Interviewer: What surface of the anti-sigma F factor antagonist does this antibody Fv cover?

Designer: A patch of loops and helices, where acidic and basic side chains lie beside exposed hydrophobic ones. The structures and binding outcomes we discuss are all computed predictions, not measurements.

Interviewer: Here is the target: MLLETEKVDNSLIVKIKGELDLLTAETFRNLVERAITAEKAQHLILDLEHVDFIDSSGLGVILGRYRRIREQGGNMAIVGVKPHVKRVLELAGILGIVKVYHQTEQALQEVN

And the starting design: VH: EVQLVQSGAEVKKPGASVKVSCKASGYTFTDYNIYWVRQAPGQGLEWIGEILPLLDLPNFNEKFKSRATLTVDTSTSTAYLELSSLRSEDTAVYYCARIRSQSYWGQGTLVTVSS VL: DIQMTQSPSSLSASVGDRVTITCKASQNIDNSLAWFQQKPGKAPKGLIRSASTLYSGVPSRFSGSGSGTDFTLTISSLQPEDFATYYCQQYYDIPFTFGQGTKVEIK

Predicted complex (target, then binder):
């Protein structure tokens, strides 16, 4: 798993490459939390375009980040997602609470 | 040690149903998806579907959706495939698999459909 | 459904040879491709995921490359235990689909 972060205004953009699963979920959680705190970000944007797999642990950590952001009054969005991963997110009910956008610029506008 | 142990071989008549079990051990059952794949004699591999045990929700190959049921019992760490309205072309070895970081497969269950 | 076409259908090679198997997807699947090895009478074994990432415990003589539609499995130095049928599988979208298989025979 490769993880890159960028802060734009009050939003943290997190790009993930590879898998969100039991082996990577704790690392993802810790890195995102450090970046939110260090950058004082209010909002979170997950770029899942290059995530090729997600399991129950990955679903749990995404929901955990959602709750974390909502507790501080922020919003969360997803930018890009492969069809199978999107289907898994839909089954988990995540797409009922987090919107998916095609472009980072649109997601940045919508979380503010 | 991760293991997936499947139920034994079955012989069925056309029109009947079969239920194959896949008991998982050596890991937290709800952490991983279970895949179901079959292989007809002398043929390649065909994906039937997957189930997310934490959610107890399946994704199906549309080819099987009307006849297949995927379930889990988290109290026994067991996944199930039930296939109804069996036909002779359903004769195959049926595999369950957990395919992440490492590749773990059940030993396979031969289902023979003959009159 | 996304169709996966493997080439060749079979091949014969000597121990120590470099073996290359190709897999073509009917549409762009990014890197959502896995390779499996299956020996007669056995369950398949995962070799590679994400087009190029080896599963744990897979020997380093196996490698994968490609993205989009064209993918390659390479065995850099064929060993006697490598005679098997090899399958590619896309997991970009459901239904997940396999190539027809490539049988590798050792001379």
């Amino acid at each position: 798993m490769l993880l890159e972060t960028e802060k734009v205004d009050n939003s943290l953009i997190v790009k993930i490459k590879g898998e969100l699963d039991l082996l990577t979920a704790e690392t993802f959680r810790n890195l995102v939390e450090r970046a939110i705190t260090a950058e004082k970000a209010q909002h979170l944007i997950l770029d899942l375009e290059h995530v090729d797999f997600i399991d129950s642990s990955g679903l749990g950590v995404i929901l955990g980040r959602y709750r974390r952001i909502r507790e501080q009054g922020g919003n969360m969005a997803i930018v890009g997602v492969k069809p199978h991963v999107k289907r898994v997110l839909e089954l988990a009910g995540i797409l009922g609470i987090v919107k998916v956008y095609h472009q980072t610029e649109q997601a940045l506008q919508e979380v503010n | 040690e991760v293991q997936l142990v499947q139920s034994g071989a079955e012989v069925k008549k056309p029109g009947a149903s079969v239920k194959v079990s896949c008991k998982a051990s050596g890991y937290t059952f709800t952490d991983y998806n279970i895949y179901w794949v079959r292989q007809a004699p002398g043929q390649g591999l065909e994906w039937i579907g997957e189930i997310l045990p934490l959610l107890d929700l399946p994704n199906f190959n549309e080819k099987f959706k009307s006849r297949a049921t995927l379930t889990v019992d988290t109290s026994t760490s067991t996944a199930y495939l039930e296939l109804s309205s069996l036909r002779s072309e359903d004769t195959a070895v049926y595999y369950c698999a957990r395919i992440r970081s490492q590749s773990y497969w059940g030993q396979g269950t031969l289902v023979t459909v003959s009159s | 459904d996304i169709q996966m076409t493997q080439s060749p259908s079979s091949l014969s090679a000597s121990v120590g040879d470099r073996v290359t198997i190709t897999c073509k997807a009917s549409q762009n699947i990014d890197n959502s491709l896995a390779w499996f090895q299956q020996k007669p009478g056995k369950a398949p074994k995962g070799l590679i995921r994400s087009a190029s990432t080896l599963y744990s415990g897979v020997p380093s003589r196996f490698s994968g490359s490609g993205s989009g539609t064209d993918f390659t499995l390479t065995i850099s130095s064929l060993q006697p235990e490598d005679f098997a049928t090899y399958y590619c599988q896309q997991y970009y979208d459901i239904p997940f689909t396999f190539g027809q298989g490539t049988k590798v025979e050792i001379k």

How do we tell residues apart?

Designer: Numbering is sequential along each chain. Binder residues carry VH or VL, and the rest are the target's. Each design is compared with the parent, the best so far.

Interviewer: What does VH Thr30Val/Tyr32Ala with VL Asp93Tyr do?

Designer: Predicted binding is greatly reduced. In CDR-H1, VH Val30 loses the backbone hydrogen bond to Ser56, and VH Ala32 only grazes Leu22, where the tyrosine rested. VL Tyr93 still meets Pro83. New hydrogen bonds nearby apparently don't compensate, but no single substitution can be blamed.

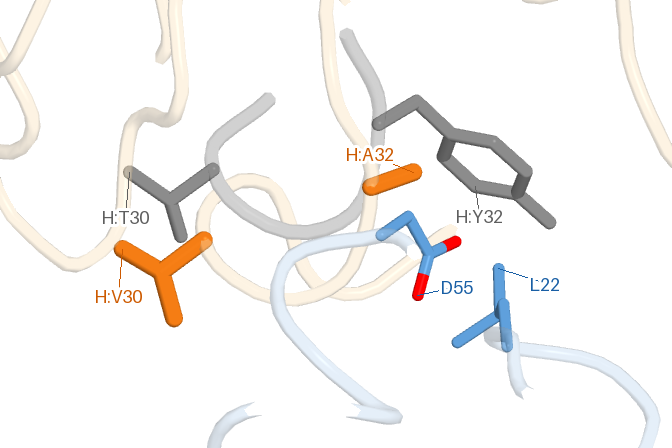
VH Tyr32Ala/Thr30Val near Leu22 and Asp55, with old side chains gray, new ones orange and target residues blue. In every panel, a dashed line is a polar contact in that particular model; the description keeps to bonds found in a majority of the models.

Interviewer: And VL Ser50Asn?

Designer: The predicted effect is strongly negative. This CDR-L2 position keeps its hydrogen bond to Asp52 and adds packing there, so the contacts don't explain the drop.

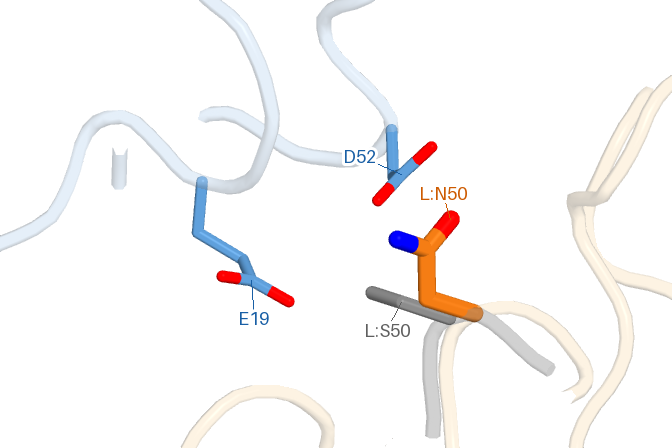
VL Ser50Asn with Glu19 and Asp52.

Interviewer: What about VH Asn33Gln/Leu57Ser?

Designer: Predicted binding is improved, and this becomes the parent. VH Asn33 hardly reached the target, whereas the longer glutamine lies against Phe53 and hydrogen-bonds to the Ile54 backbone. VH Ser57 still contacts Leu91. The added reach may be what helps, though the two substitutions aren't separated.

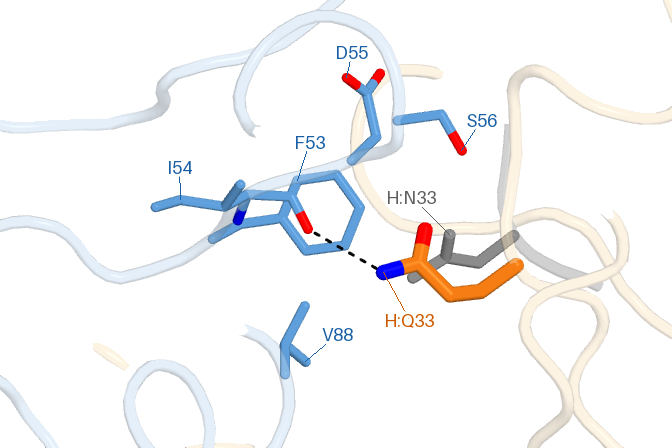
VH Asn33Gln with Phe53, Ile54, Asp55, Ser56 and Val88.

Interviewer: How does VH Gln33Trp with VL Ser32His fare?

Designer: Predicted binding is sharply reduced. The tryptophan touches Phe53 and Val88 but gives up the Ile54 bond. The histidine sits against Asp52 and Lys82, while both VL Ser32's and VL Asn31's hydrogen bonds to Lys82 disappear. Bulk seems a poor exchange for those polar contacts.

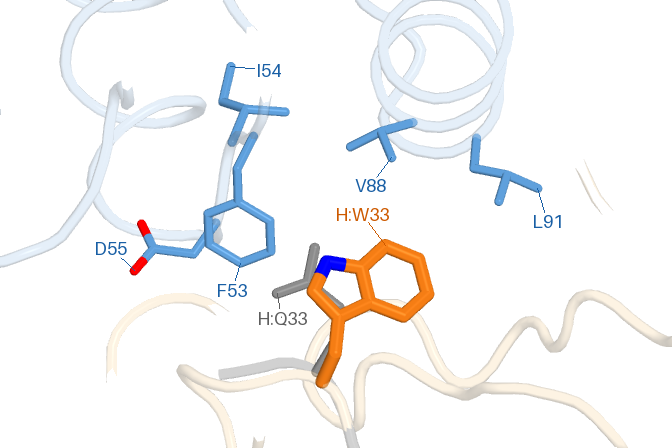
VH Gln33Trp with Phe53, Ile54, Asp55, Val88 and Leu91.

Interviewer: And VH Leu55Arg with VL Asp93Tyr?

Designer: The predicted effect is strongly negative, and the binder can't be placed reliably. In the parent, VH Leu55 rests on Leu91 and Ala92, and VL Asp93 forms a salt bridge with Arg87. Putting charge on a hydrophobic patch or removing that ion pair could each be costly.

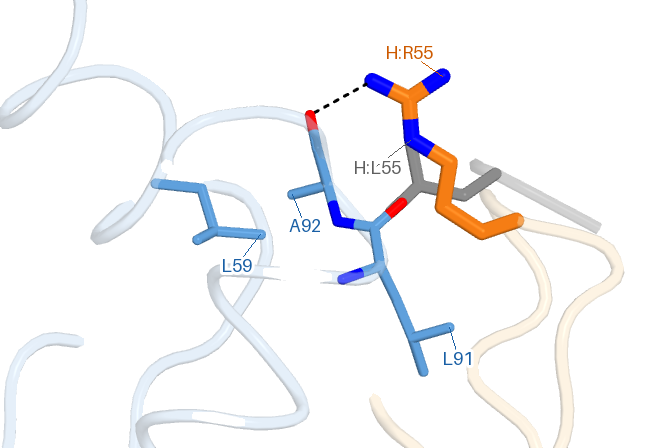
VH Leu55Arg with Leu59, Leu91 and Ala92.

Interviewer: What happens with VH Leu52Met?

Designer: The predicted effect is positive, so it is carried forward. The CDR-H2 leucine only brushed Leu59, Val88 and Leu91, while methionine settles against Leu59 and Val88. Its longer, flexible side chain probably fits this hydrophobic surface better. VH Arg100 also picks up a salt bridge with Glu19.

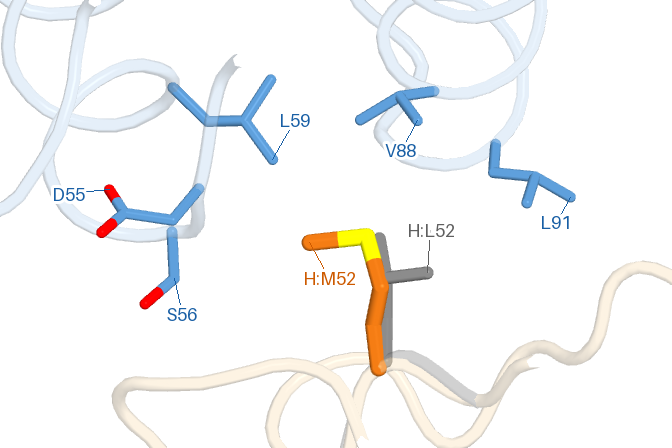
VH Leu52Met with Asp55, Ser56, Leu59, Val88 and Leu91.

Interviewer: And VH Tyr32Val with VL Asn31Ser?

Designer: Predicted binding is essentially unchanged, so the parent stays. The valine contacts Asp55 instead of Leu22, and the shorter serine loses the hydrogen bond to Lys82. Elsewhere, new packing on Leu23 and Leu91 may offset lost polar contacts with Glu19 and Asp52.

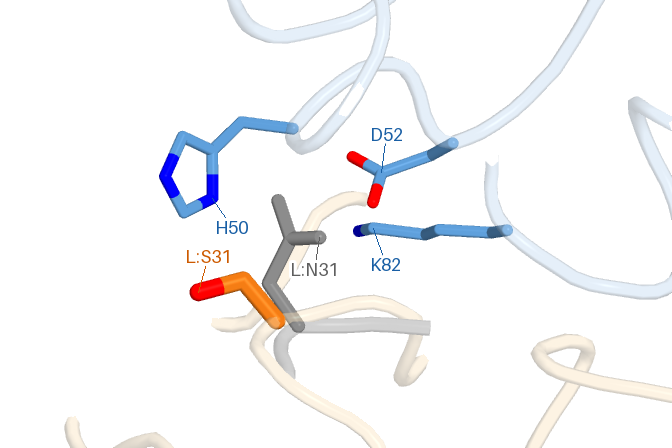
VL Asn31Ser with His50, Asp52 and Lys82.

Interviewer: What about VH Glu50Ile/Leu55Arg?

Designer: Predicted binding is much reduced, with no dependable model of the complex. Isoleucine can't make VH Glu50's hydrogen bond to His84, and arginine again replaces the leucine beside Ala92. Either could be responsible.

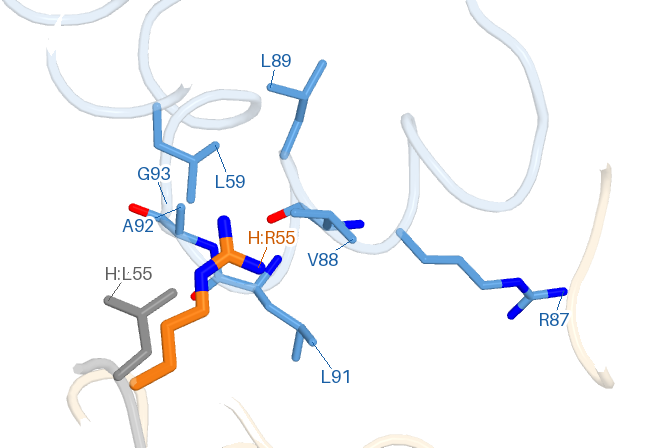
VH Leu55Arg, laid onto the parent's pose, near Leu59, Arg87, Val88, Leu91 and Ala92.

Interviewer: And VL Asp93Ile?

Designer: A large negative effect is predicted. This CDR-L3 position still contacts Pro83, but its salt bridge with Arg87 goes, as does neighboring VL Ile94's packing there. That suggests the carboxylate matters, and it may help explain the earlier designs with tyrosine here.

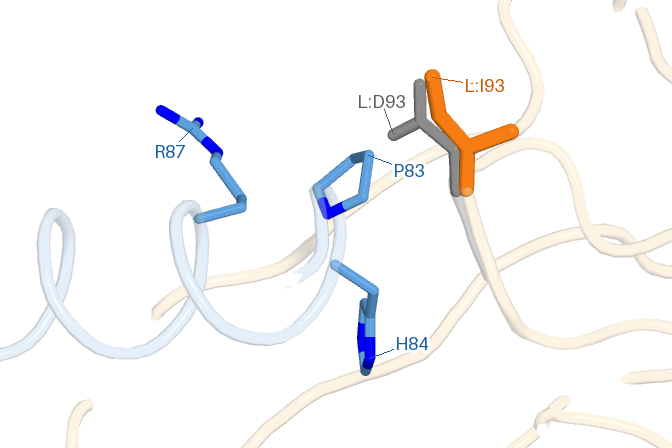
VL Asp93Ile with Pro83, His84 and Arg87.

Interviewer: What does VL Ile29Val/Asp93Glu give?

Designer: Predicted binding is reduced. Glutamate keeps the charge and the Pro83 contact, yet doesn't form the Arg87 salt bridge, so length may matter too. VL position 29 makes no lasting target contact either way, though an indirect effect remains possible.

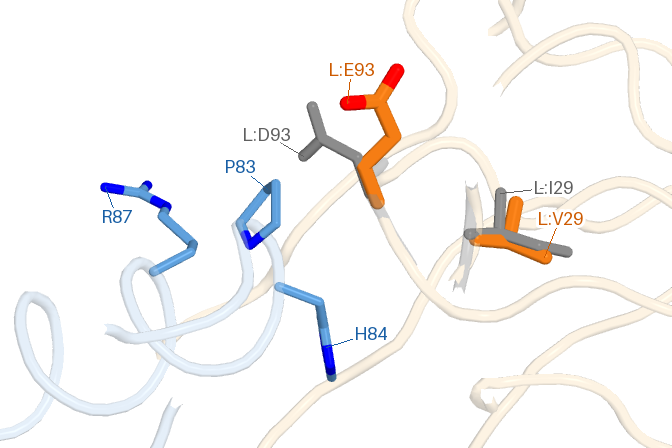
VL Asp93Glu/Ile29Val, shown with Pro83, His84 and Arg87.

Interviewer: How about VH Arg100Pro/Ser101Pro with VL Phe96Ala?

Designer: The predicted effect is heavily negative, and the binding pose is uncertain. The design removes the arginine that pairs with Glu19 and lies on Phe53, plus the ring that meets His84. VH Ser101 was only skimming Asp21 and Leu23. Adjacent prolines could also distort CDR-H3, so the cause is unresolved.

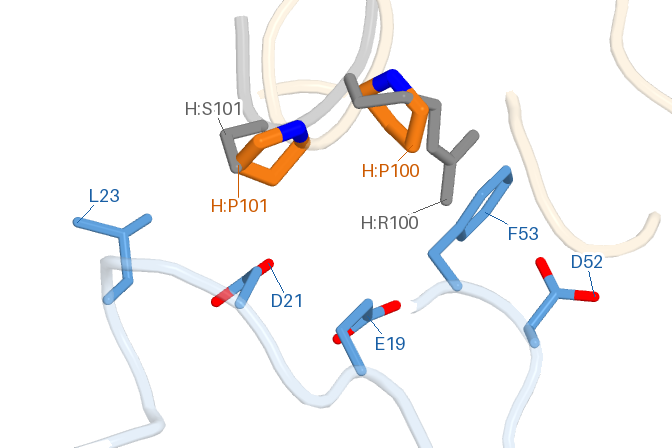
VH Arg100Pro/Ser101Pro with Glu19, Asp21, Leu23, Asp52 and Phe53.

Interviewer: And VL Phe96Arg?

Designer: Predicted binding is greatly reduced, and no trustworthy pose emerges. The phenylalanine packs against His84, and a flexible, charged side chain is probably a poor replacement for that ring.

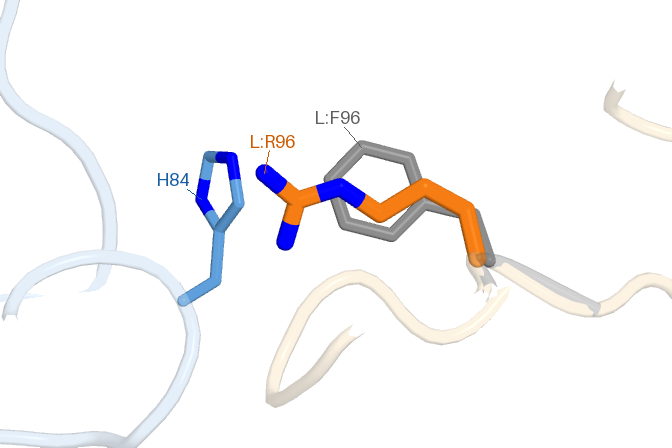
VL Phe96Arg, laid onto the parent's pose, beside His84.

Interviewer: What comes of VH Tyr32Val/Ile99Thr/Ser101Pro?

Designer: Predicted binding is improved, giving a new parent. VH Val32 trades Leu22 for Phe53 and Asp55, while VH Pro101 now rests on Leu22 and Leu23. VH Thr99, like the isoleucine, has no consistent target contact. VH Arg100 switches its salt bridge from Glu19 to Asp52. Proline's nonpolar ring plausibly suits the two leucines, but the credit belongs to the combination.

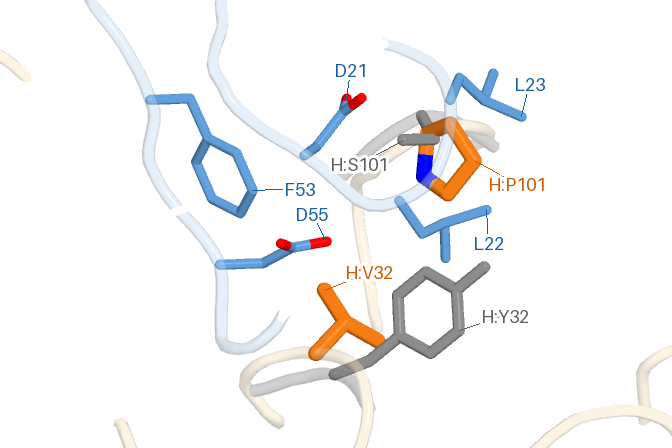
VH Tyr32Val/Ser101Pro with Asp21, Leu22, Leu23, Phe53 and Asp55.

Interviewer: And VH Leu54Asn?

Designer: The predicted effect is about neutral, and the parent is retained. Packing against Ser56 becomes a hydrogen bond to it, apparently an even exchange beside this small polar residue.

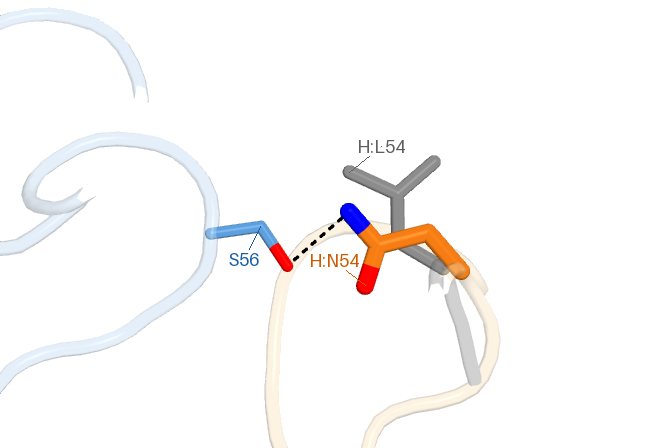
VH Leu54Asn beside Ser56.

Interviewer: What about VH Arg100Tyr with VL Phe96Leu?

Designer: Predicted binding is sharply reduced, leaving the binder's placement in doubt. Tyrosine can't supply a salt bridge to Asp52, and leucine lacks the flat ring that met His84. Their separate costs are unknown.

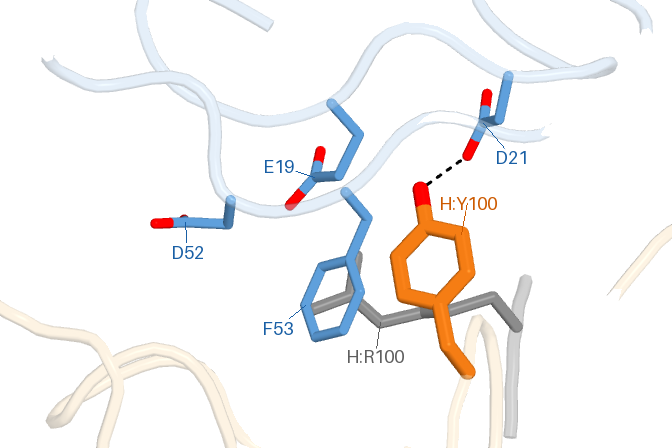
VH Arg100Tyr with Glu19, Asp21, Asp52 and Phe53.

Interviewer: And VH Leu55Ile?

Designer: Predicted binding is virtually unchanged, so leucine stays. Isoleucine covers the same Leu91 and Ala92, suggesting that hydrophobic character matters more here than exact branching.

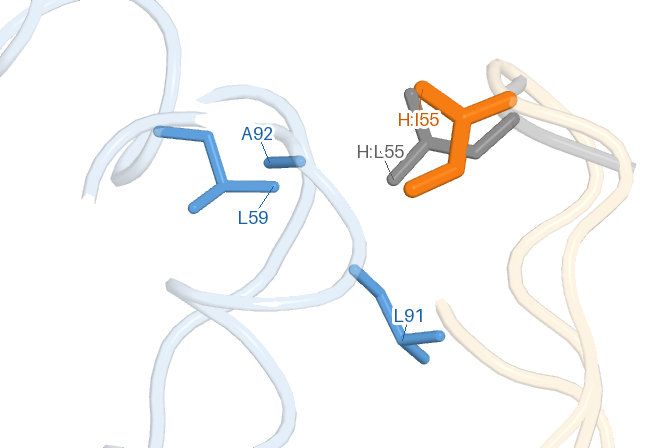
VH Leu55Ile with Leu59, Leu91 and Ala92.

Interviewer: What does VL Tyr91Arg do?

Designer: The predicted effect is negative. The tyrosine both packs against Asp52 and hydrogen-bonds to it. Arginine might seem a natural partner for aspartate, but it loses both contacts and only brushes His84. An opposite charge presumably helps only when suitably positioned.

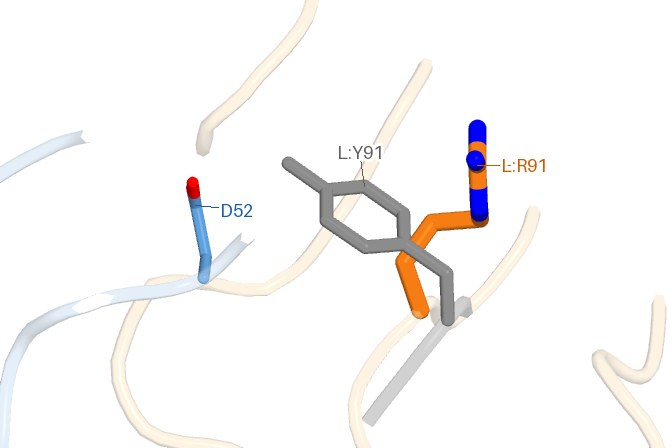
VL Tyr91Arg, shown with Asp52.

Interviewer: Which design is best overall?

Designer: The one carrying VH Tyr32Val/Asn33Gln/Leu52Met/Leu57Ser/Ile99Thr/Ser101Pro, with VL unaltered. Its predicted binding is greatly improved over the start, and its interface is modelled with confidence.

Its sequence is: VH: EVQLVQSGAEVKKPGASVKVSCKASGYTFTDVQIYWVRQAPGQGLEWIGEIMPLLDSPNFNEKFKSRATLTVDTSTSTAYLELSSLRSEDTAVYYCARTRPQSYWGQGTLVTVSS VL: DIQMTQSPSSLSASVGDRVTITCKASQNIDNSLAWFQQKPGKAPKGLIRSASTLYSGVPSRFSGSGSGTDFTLTISSLQPEDFATYYCQQYYDIPFTFGQGTKVEIK

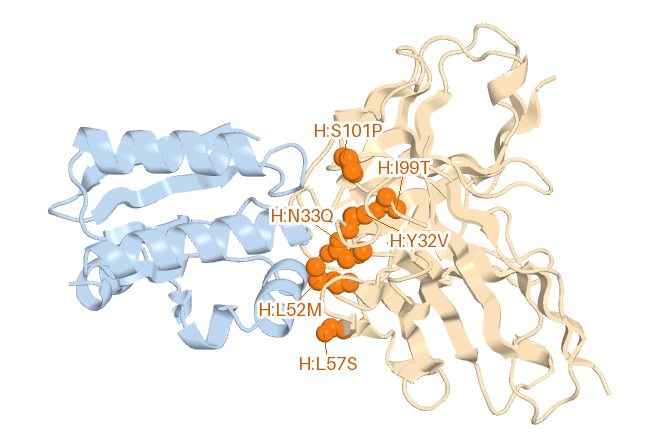
The final complex, with the target pale blue, the binder pale orange and side chains that differ from the start as orange spheres.

Interviewer: So what does this target want from a binder?

Designer: The predictions favor close hydrophobic packing from VH: methionine at 52 against Leu59 and Val88, and leucine or isoleucine at 55 against Leu91 and Ala92. Within combinations, they favor VH Gln33 reaching the Ile54 backbone, and VH Val32 and VH Pro101 covering Phe53, Leu22 and Leu23. VH position 54 accepts leucine or asparagine.

They also favor keeping the polar network: VH Arg100, VL Ser50 and VL Tyr91 at Asp52, VL Asp30, VL Asn31 and VL Ser32 at Lys82, and VH Glu50 with the VL Phe96 ring at His84. Aspartate is preferred at VL 93, although the final model shows only its Pro83 contact.

What they disfavor is arginine at VL 91 or VL 96, even the modest enlargement of VL Ser50 to asparagine, and combinations that put charge at VH 55 or trade well-placed hydrogen bonds for bulk.